Designing a minibinder against peptide deformylase

How can a small protein grip a surface that mixes charged side chains, oily patches and exposed backbone? Covering a nonpolar patch is usually favorable, but every polar group taken from water needs a new partner. The target here is peptide deformylase from Chloroflexota.

Target sequence: MATRRILQMEQPDDLLRLKRKSSRVTSFDVELARLVDDMVETMRAADGVGLSAPQVGVLRRAVTMEMPGEYEEREDGAFEEIKPPELFMLVNPEIVKIVDERQPMLEGCLSLPGRYADVPRAPQVTIKYRDVRGKEHRLRATDPLLAQCIQHEIDHLDGVLFTERIEDLTTLRDERRKPKRSRFRRPPREQDAAGEAMLPEARAATG

Starting binder, 77 residues: MLDLIYTRAEDGIKFRIQVVEKDGKLFVRAKWKDKKGEDRTAIYLYNIFGSAFKIAREINMPFDDLVDLLRRMREEL

The two are predicted to dock like this:
Amino acid sequence: MATRRILQMEQPDDLLRLKRKSSRVTSFDVELARLVDDMVETMRAADGVGLSAPQVGVLRRAVTMEMPGEYEEREDGAFEEIKPPELFMLVNPEIVKIVDERQPMLEGCLSLPGRYADVPRAPQVTIKYRDVRGKEHRLRATDPLLAQCIQHEIDHLDGVLFTERIEDLTTLRDERRKPKRSRFRRPPREQDAAGEAMLPEARAATG
Amino acid sequence: MLDLIYTRAEDGIKFRIQVVEKDGKLFVRAKWKDKKGEDRTAIYLYNIFGSAFKIAREINMPFDDLVDLLRRMREEL
């Protein structure tokens, strides 16, 4: 497995490629498997929720997505997994059902770092897709993050960027120059012992 | 470990947001006391957008503040 370069919307040649429609995969071979494995590693290294093959310069209809794991803290301080991270590797994904409802959902993209905006997305979609071995699957996505990510990544396969779907331009943010962290505050230290750690919830200080 | 307090403007509830390392993995943990006074916790495996989305939906916090927080933590790694 190897990471691949993520194409950037602000680079003209990259943008031209990102705007092209990707071709269906017709051969489920070792080259496809390597591409998808590289996409998973690339997505994880960039802390992405999703990645499409055109974002790594390959104009094929392949997508990877990974939903975060959910955990609980045990009495001994250990974290117990209650939902594992869920990895999806989708080849030739197609939306077969989509609810009429649209909700504004915050989006960013690994191909446009530091920029975010609300995009109207359906909170539920159903897709059909093939895995890397060519076996057919259906997925009913009722988790809004998964549903949003599916729509975002399929848009990439069609050369559609999330910025083209912004309806309320006042929601567009550019965070490349980081603001100061004045909106976050450390908890106050009433009987300060080494700063940390074992703060009760009553020590959650003013914002 | 990054450790910050967010106070939700609509009801004044205070949320402690931390990035925590356990067993070689990074997690985002939010702690707060709900309106009934009961302790609540949400913990997700660290992922800039995924963790921010899950936490922000759970506590109605601005997504971009969480994304900015988690992005800075990544730069420290």
């Amino acid at each position: 497995m190897a990471t691949r370069r993520i194409l950037q919307m602000e680079q003209p040649d990259d943008l031209l490629r990102l705007k092209r429609k990707s071709s269906r995969v017709t051969s489920f071979d070792v080259e496809l498997a390597r591409l998808v494995d590289d996409m998973v590693e690339t997505m994880r290294a960039a802390d992405g929720v999703g990645l499409s093959a055109p974002q790594v310069g390959v104009l094929r209809r392949a997508v990877t997505m990974e939903m975060p794991g959910e955990y609980e803290e045990r009495e001994d301080g250990a974290f117990e997994e209650i939902k594992p991270p869920e990895l999806f590797m989708l080849v030739n994904p197609e939306i077969v059902k989509i609810v009429d409802e649209r909700q504004p959902m915050l989006e960013g993209c690994l191909s446009l770092p530091g920029r975010y905006a609300d995009v109207p997305r359906a909170p539920q979609v159903t897709i059909k897709y093939r895995d890397v071995r060519g076996k057919e699957h259906r997925l009913r996505a009722t988790d809004p993050l998964l549903a949003q990510c599916i729509q975002h990544e399929i848009d990439h396969l069609d050369g559609v960027l999330f910025t083209e779907r912004i309806e309320d331009l006042t929601t567009l943010r550019d965070e490349r120059r980081k603001p100061k962290r004045s909106r976050f505050r450390r908890p106050p230290r009433e009987q300060d012992a080494a700063g940390e750690a074992m703060l009760p919830e009553a020590r959650a200080a003013t914002g | 470990m990054l450790d910050l307090i967010y106070t939700r403007a609509e009801d004044g509830i205070k949320f402690r947001i931390q990035v925590v390392e356990k067993d070689g993995k990074l997690f985002v943990r939010a702690k707060w006391k709900d309106k009934k006074g009961e302790d609540r916790t949400a913990i997700y495996l660290y992922n800039i957008f995924g963790s921010a989305f899950k936490i922000a939906r759970e506590i109605n916090m601005p997504f971009d503040d969480l994304v900015d927080l988690l992005r800075r933590m990544r730069e420290e790694l």

Nothing here comes from an experiment: structures and outcomes alike are computed predictions.

Initially, the binder's fourth strand pairs with the backbone of target Gly69 and Tyr71, its sheet covers target Phe79, and its two helices reach target Leu145, Leu106 and Tyr116. Each round makes substitutions in the template, the best binder so far, which changes only when a variant outranks it.

Problem 1. What does Phe53→Trp do in the binder's first helix?

Solution. It ranks about the same. Phenylalanine rests against target Leu145, and the larger indole also reaches target Pro144, but the extra coverage brings no evident gain.

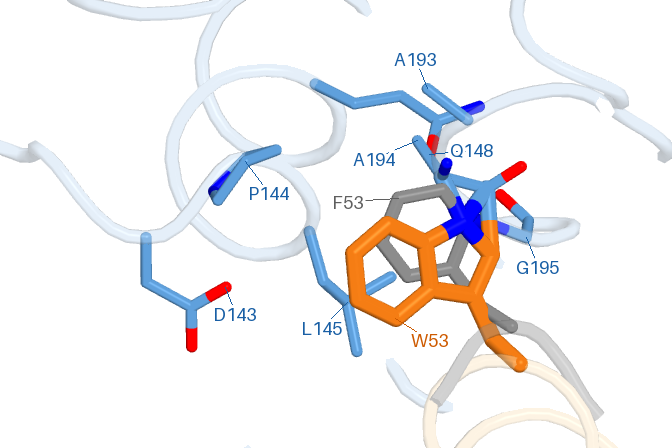
Phe53→Trp near target Pro144 and Leu145, with the old side chain gray, the new one orange and target residues blue. Throughout, dashed lines are the polar contacts of just the one model drawn; the text follows the consensus of the predictions, so the two can differ.

Problem 2. How does Lys14→Met fare in the second strand?

Solution. The ranking holds level. Lysine has no steady partner, and methionine only grazes target Arg185. The binder shifts, adding contacts elsewhere with target Phe184 and Arg185, without apparent benefit.

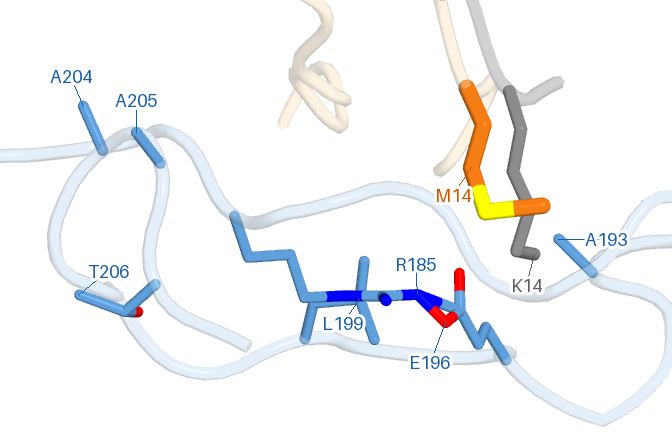
Lys14→Met near target Arg185.

Problem 3. What follows from Arg71→Tyr in the second helix?

Solution. It is expected to make little difference. A hydrogen bond to target Tyr116 gives way to packing against that residue. Elsewhere, the binder gains a hydrogen bond to the target backbone at Asp47 and loses one at Gly69, perhaps an even trade.

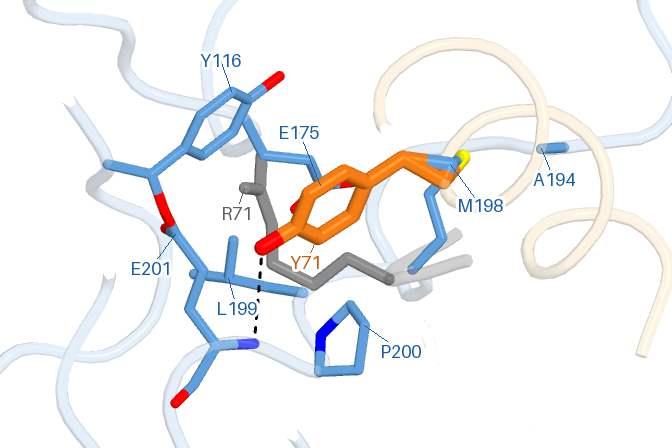
Arg71→Tyr near target Tyr116 and Glu175.

Problem 4. How does Phe53→Tyr compare in the first helix?

Solution. It roughly matches the template in silico. The ring still lies against target Leu145, and the added hydroxyl finds no steady hydrogen bond across the interface.

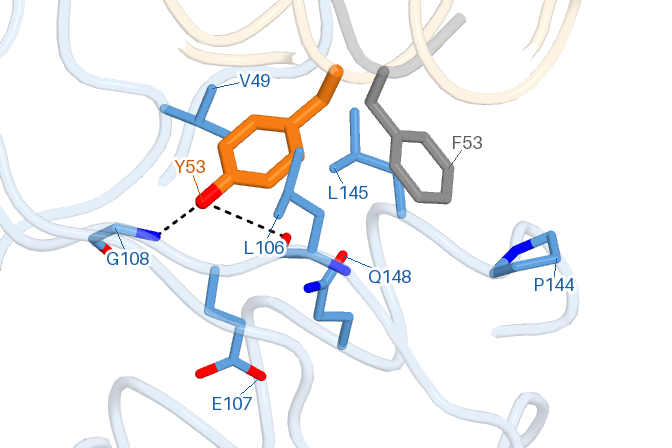
Phe53→Tyr near target Leu106, Pro144 and Leu145.

Problem 5. What does Glu75→Gln do in the second helix?

Solution. The rank hardly moves. Neither side chain holds a target contact. The shifted pose loses the salt bridge from binder Asp64 to target Arg173, at no evident cost.

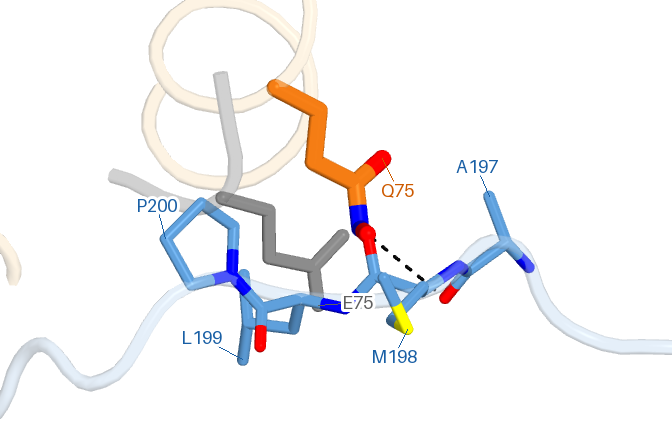
Glu75→Gln near target Met198 and Leu199, with the old binder laid onto the new pose.

Problem 6. What comes of Tyr44→Thr in the fourth strand?

Solution. The designs are comparable by the score. Tyrosine leans on target Glu70, whereas threonine hydrogen-bonds to the backbone of target Gly69. Among other changes, binder Leu45 loses its own bond to that glycine, which may cancel the gain.

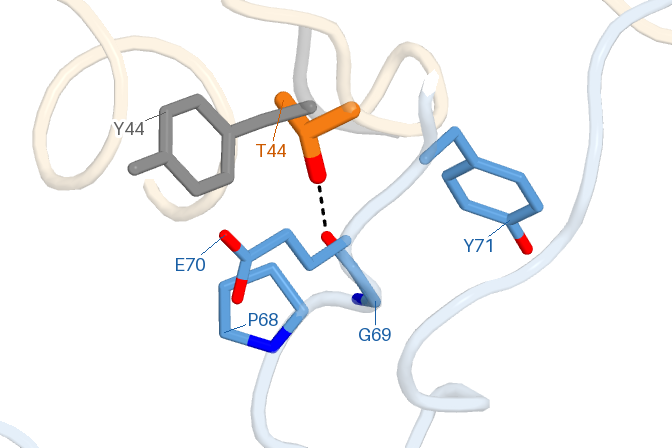
Tyr44→Thr near target Gly69 and Glu70.

Problem 7. How does Phe53→Glu fare in the first helix?

Solution. It underperforms in silico. The variant cannot be placed reliably on the target, so its contacts are unknown. Since phenylalanine, tryptophan and tyrosine all serve here, a charged carboxylate is probably a poor cover for the nonpolar target Leu145.

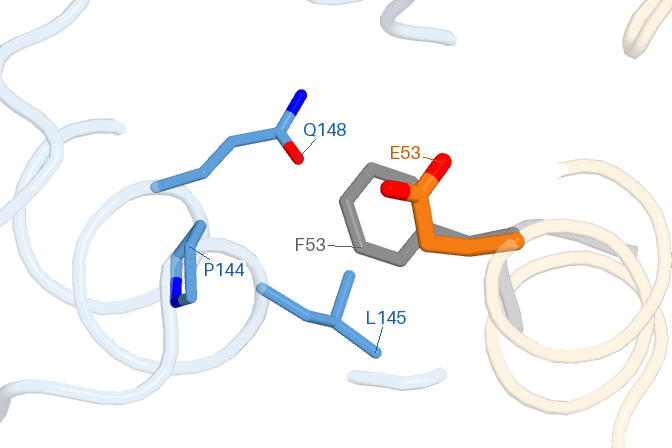
Phe53→Glu near target Pro144, Leu145 and Gln148.

Problem 8. What does Tyr44→Phe do in the fourth strand?

Solution. This substitution ranks lower. The hydroxyl disappears and the pose moves, yet either ring sits against target Glu70. The contacts do not explain the drop.

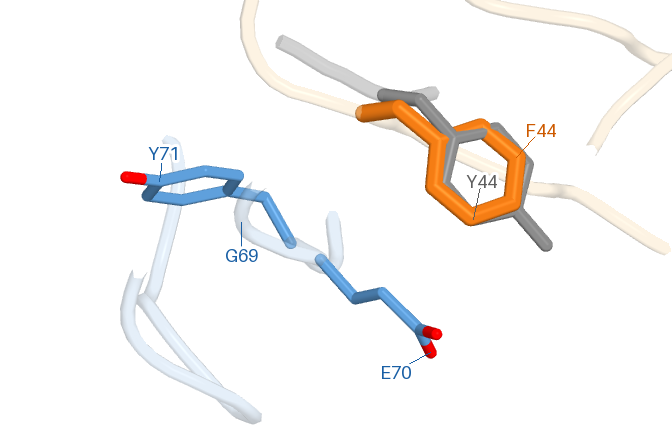
Tyr44→Phe near target Gly69, Glu70 and Tyr71.

Problem 9. What follows from Asp3→Glu + Val20→Ile, in the first and second strands?

Solution. The pair ranks higher and becomes the template. Neither acid at binder position 3 has a steady partner, and isoleucine meets target Phe79 as valine does. Its extra carbon may fit that ring more snugly, but the pose also shifts, and neither substitution can be credited alone.

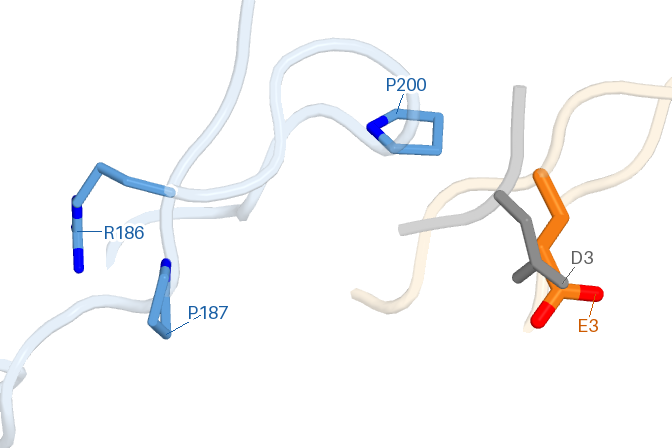
Asp3→Glu near target Arg186 and Pro187.

Problem 10. How does Phe63→Asn compare in the second helix?

Solution. It outperforms the template by a wide margin in silico and is carried forward. Phenylalanine simply rests on target Leu106. Asparagine keeps that contact while hydrogen-bonding to target Asp118 and the backbone of target Pro104, so its amide probably satisfies polar groups that a ring cannot.

The binder also resettles. Its Ile5 pairs backbone to backbone with target Arg185 and touches target Pro187, while its Arg74 loses a salt bridge to target Asp47.

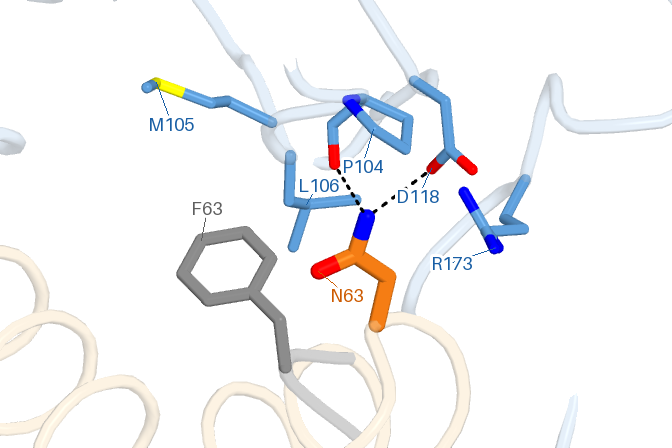
Phe63→Asn near target Pro104, Leu106 and Asp118, with the old binder laid onto the new pose.

Problem 11. What comes of Ile48→Asn, in the loop before the first helix?

Solution. It is expected to help, and joins the template. Isoleucine touches only target Asp47. Asparagine nestles against target Asp47, Gly48 and Val49, and hydrogen-bonds to the target backbone at Gly48 and Glu66. Binder Asn47 gives up its bonds to this loop, while binder Tyr46 gains one to target Asp47. Again, a small amide seems to suit exposed backbone.

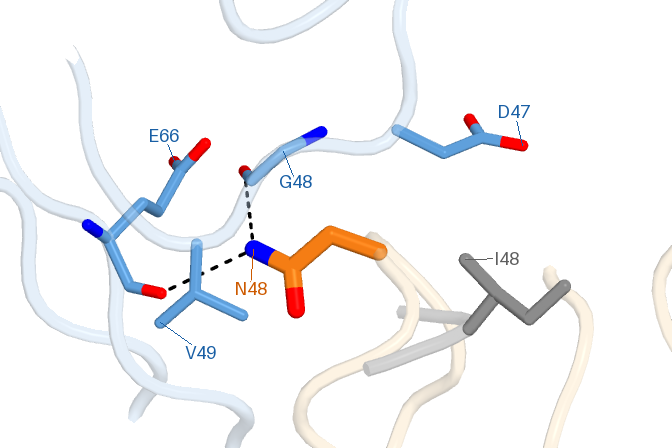
Ile48→Asn near target Asp47, Gly48, Val49 and Glu66, with the old binder laid onto the new pose.

Problem 12. What does Asn63→Val + Glu76→Tyr do in the second helix?

Solution. The result is inferior by the score. Valine still touches target Leu106, but its side chain cannot hydrogen-bond to target Pro104 or Asp118. Tyrosine forfeits the glutamate's salt bridge with target Arg186 and finds no replacement. Either loss, or both, could be responsible.

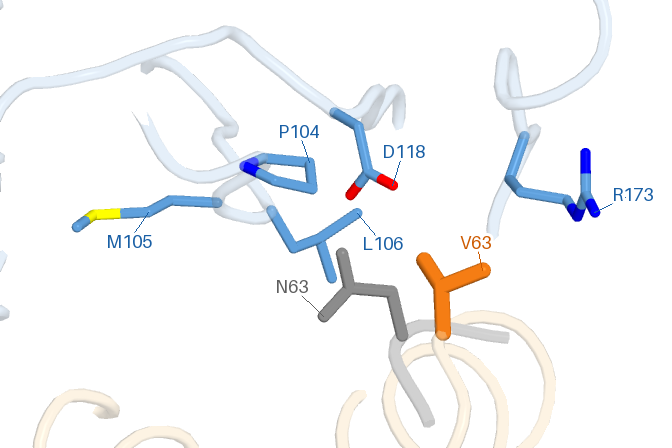
Asn63→Val near target Pro104, Leu106 and Asp118.

Problem 13. How does Asn48→Pro fare in the loop before the first helix?

Solution. It ranks far lower. Proline retains only the contact with target Asp47, losing the hydrogen bonds to target Gly48 and Glu66. The pose changes, and binder Ile5 unpairs from target Arg185. Proline donates no hydrogen bond and restricts the backbone, so it may both remove an anchor and distort the loop.

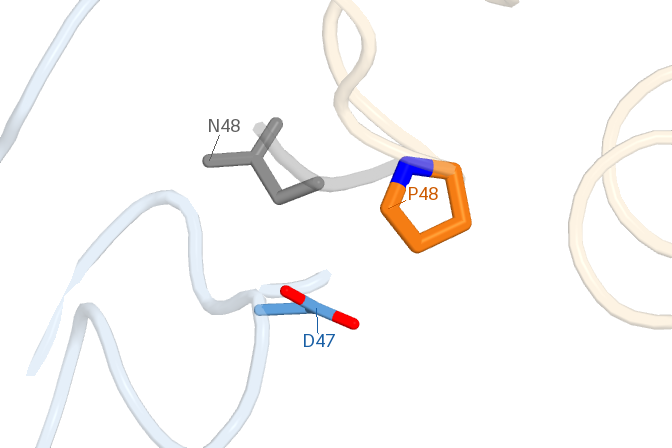
Asn48→Pro near target Asp47, with the old binder laid onto the new pose.

Problem 14. What follows from Arg29→Ala in the third strand?

Solution. Little change is predicted. The salt bridge to target Glu73 vanishes, and alanine makes no steady contact. That charge pair may be worth little because water competes for both partners.

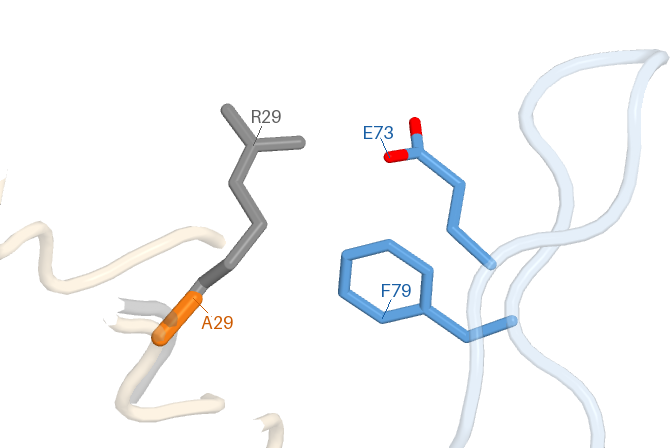
Arg29→Ala near target Glu73 and Phe79.

Problem 15. How does Ile5→Glu compare in the first strand?

Solution. It stays about level with the template. Glutamate loses touch with target Pro187 but keeps the packing and backbone pairing with target Arg185. A bond between main chains can plausibly tolerate quite different side chains.

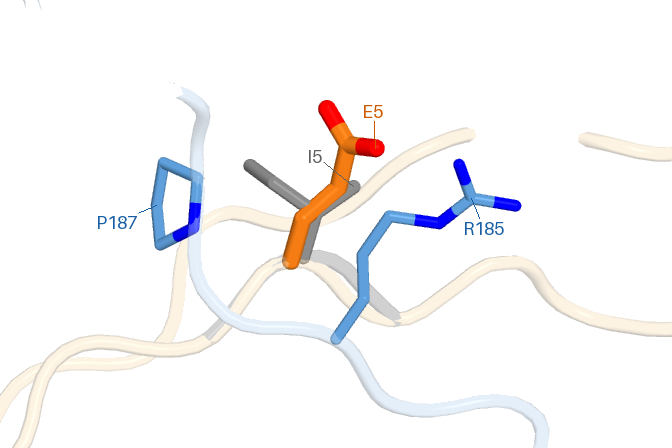
Ile5→Glu near target Arg185 and Pro187.

Problem 16. What does Asp68→Glu do in the second helix?

Solution. It is expected neither to help nor to hurt. Both acids hydrogen-bond to target Ser182 and touch target Phe184. The longer one also reaches target Pro179, but binder Arg72 stops resting on target Phe184, possibly offsetting that gain.

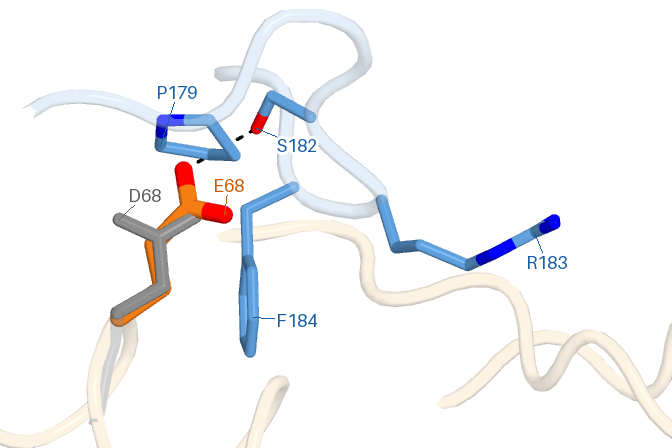
Asp68→Glu near target Pro179, Ser182 and Phe184.

Problem 17. What comes of Glu3→Asp + Ile13→Ser, in the first and second strands?

Solution. The ranking is essentially unchanged. The shorter acid loses contact with target Pro187, and binder position 13 has no steady partner either way. Binder Ile5 also unpairs from target Arg185 as the pose shifts, which suggests that this pairing is dispensable.

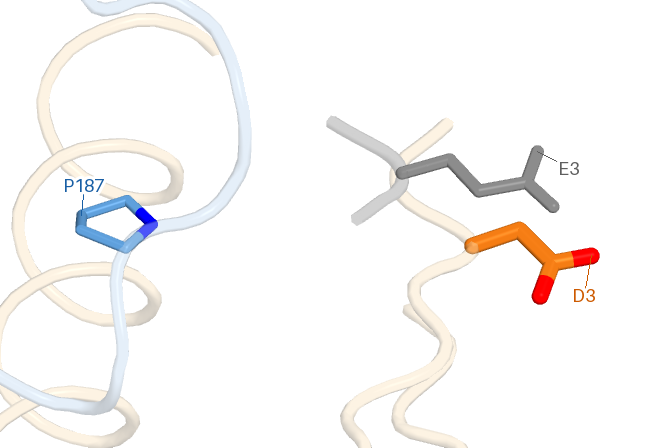
Glu3→Asp near target Pro187.

Problem 18. How does Glu3→Asp + Tyr44→Phe fare, in the first and fourth strands?

Solution. The pair performs much like the template in silico. Aspartate keeps the contact with target Pro187, and phenylalanine the one with target Glu70. Tyr44→Phe alone ranks lower in round 8, so its effect apparently depends on the surrounding sequence.

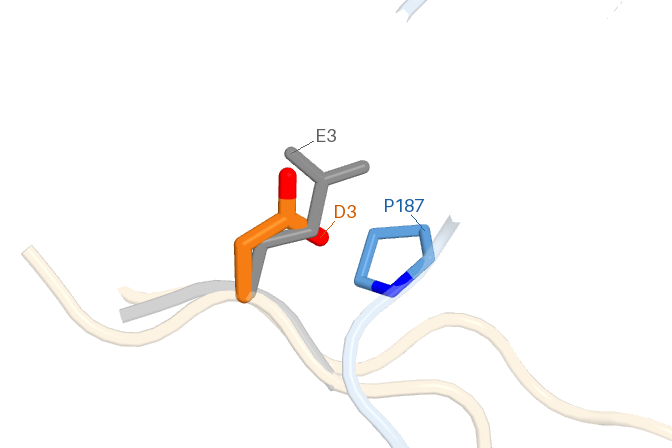
Glu3→Asp beside target Pro187.

The best design overall is the template from round 11. It carries Asp3→Glu + Val20→Ile + Ile48→Asn + Phe63→Asn, ranks far higher than the start, and has a confidently predicted interface.

Final sequence: MLELIYTRAEDGIKFRIQVIEKDGKLFVRAKWKDKKGEDRTAIYLYNNFGSAFKIAREINMPNDDLVDLLRRMREEL

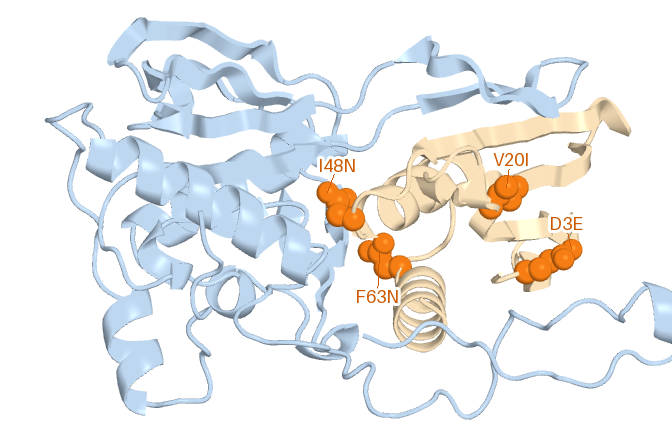
The final complex, with the target pale blue, the binder pale orange and the side chains that differ from the start as orange spheres.

What, then, does this target want? The predictions chiefly favor small amides where it exposes polar groups: binder Asn63 facing target Pro104 and Asp118, and binder Asn48 facing the backbone of target Gly48 and Glu66. Its nonpolar patches appear to need nonpolar cover, with an aromatic ring at binder position 53 over target Leu145, and binder Ile20, Phe27 and Ile43 around target Phe79. The favored design also keeps the backbone pairing of binder Ile43 and Leu45 with target Tyr71 and Gly69, although no round substitutes those positions or Phe27.

The predictions argue against proline at binder position 48 and glutamate at 53, and against giving up the polar contacts at 63 and 76 together. Phenylalanine at 44 is a risk that depends on context. Binder positions 5, 29 and 68 tolerate the substitutions tried, and added contacts alone do not reliably raise a design's rank.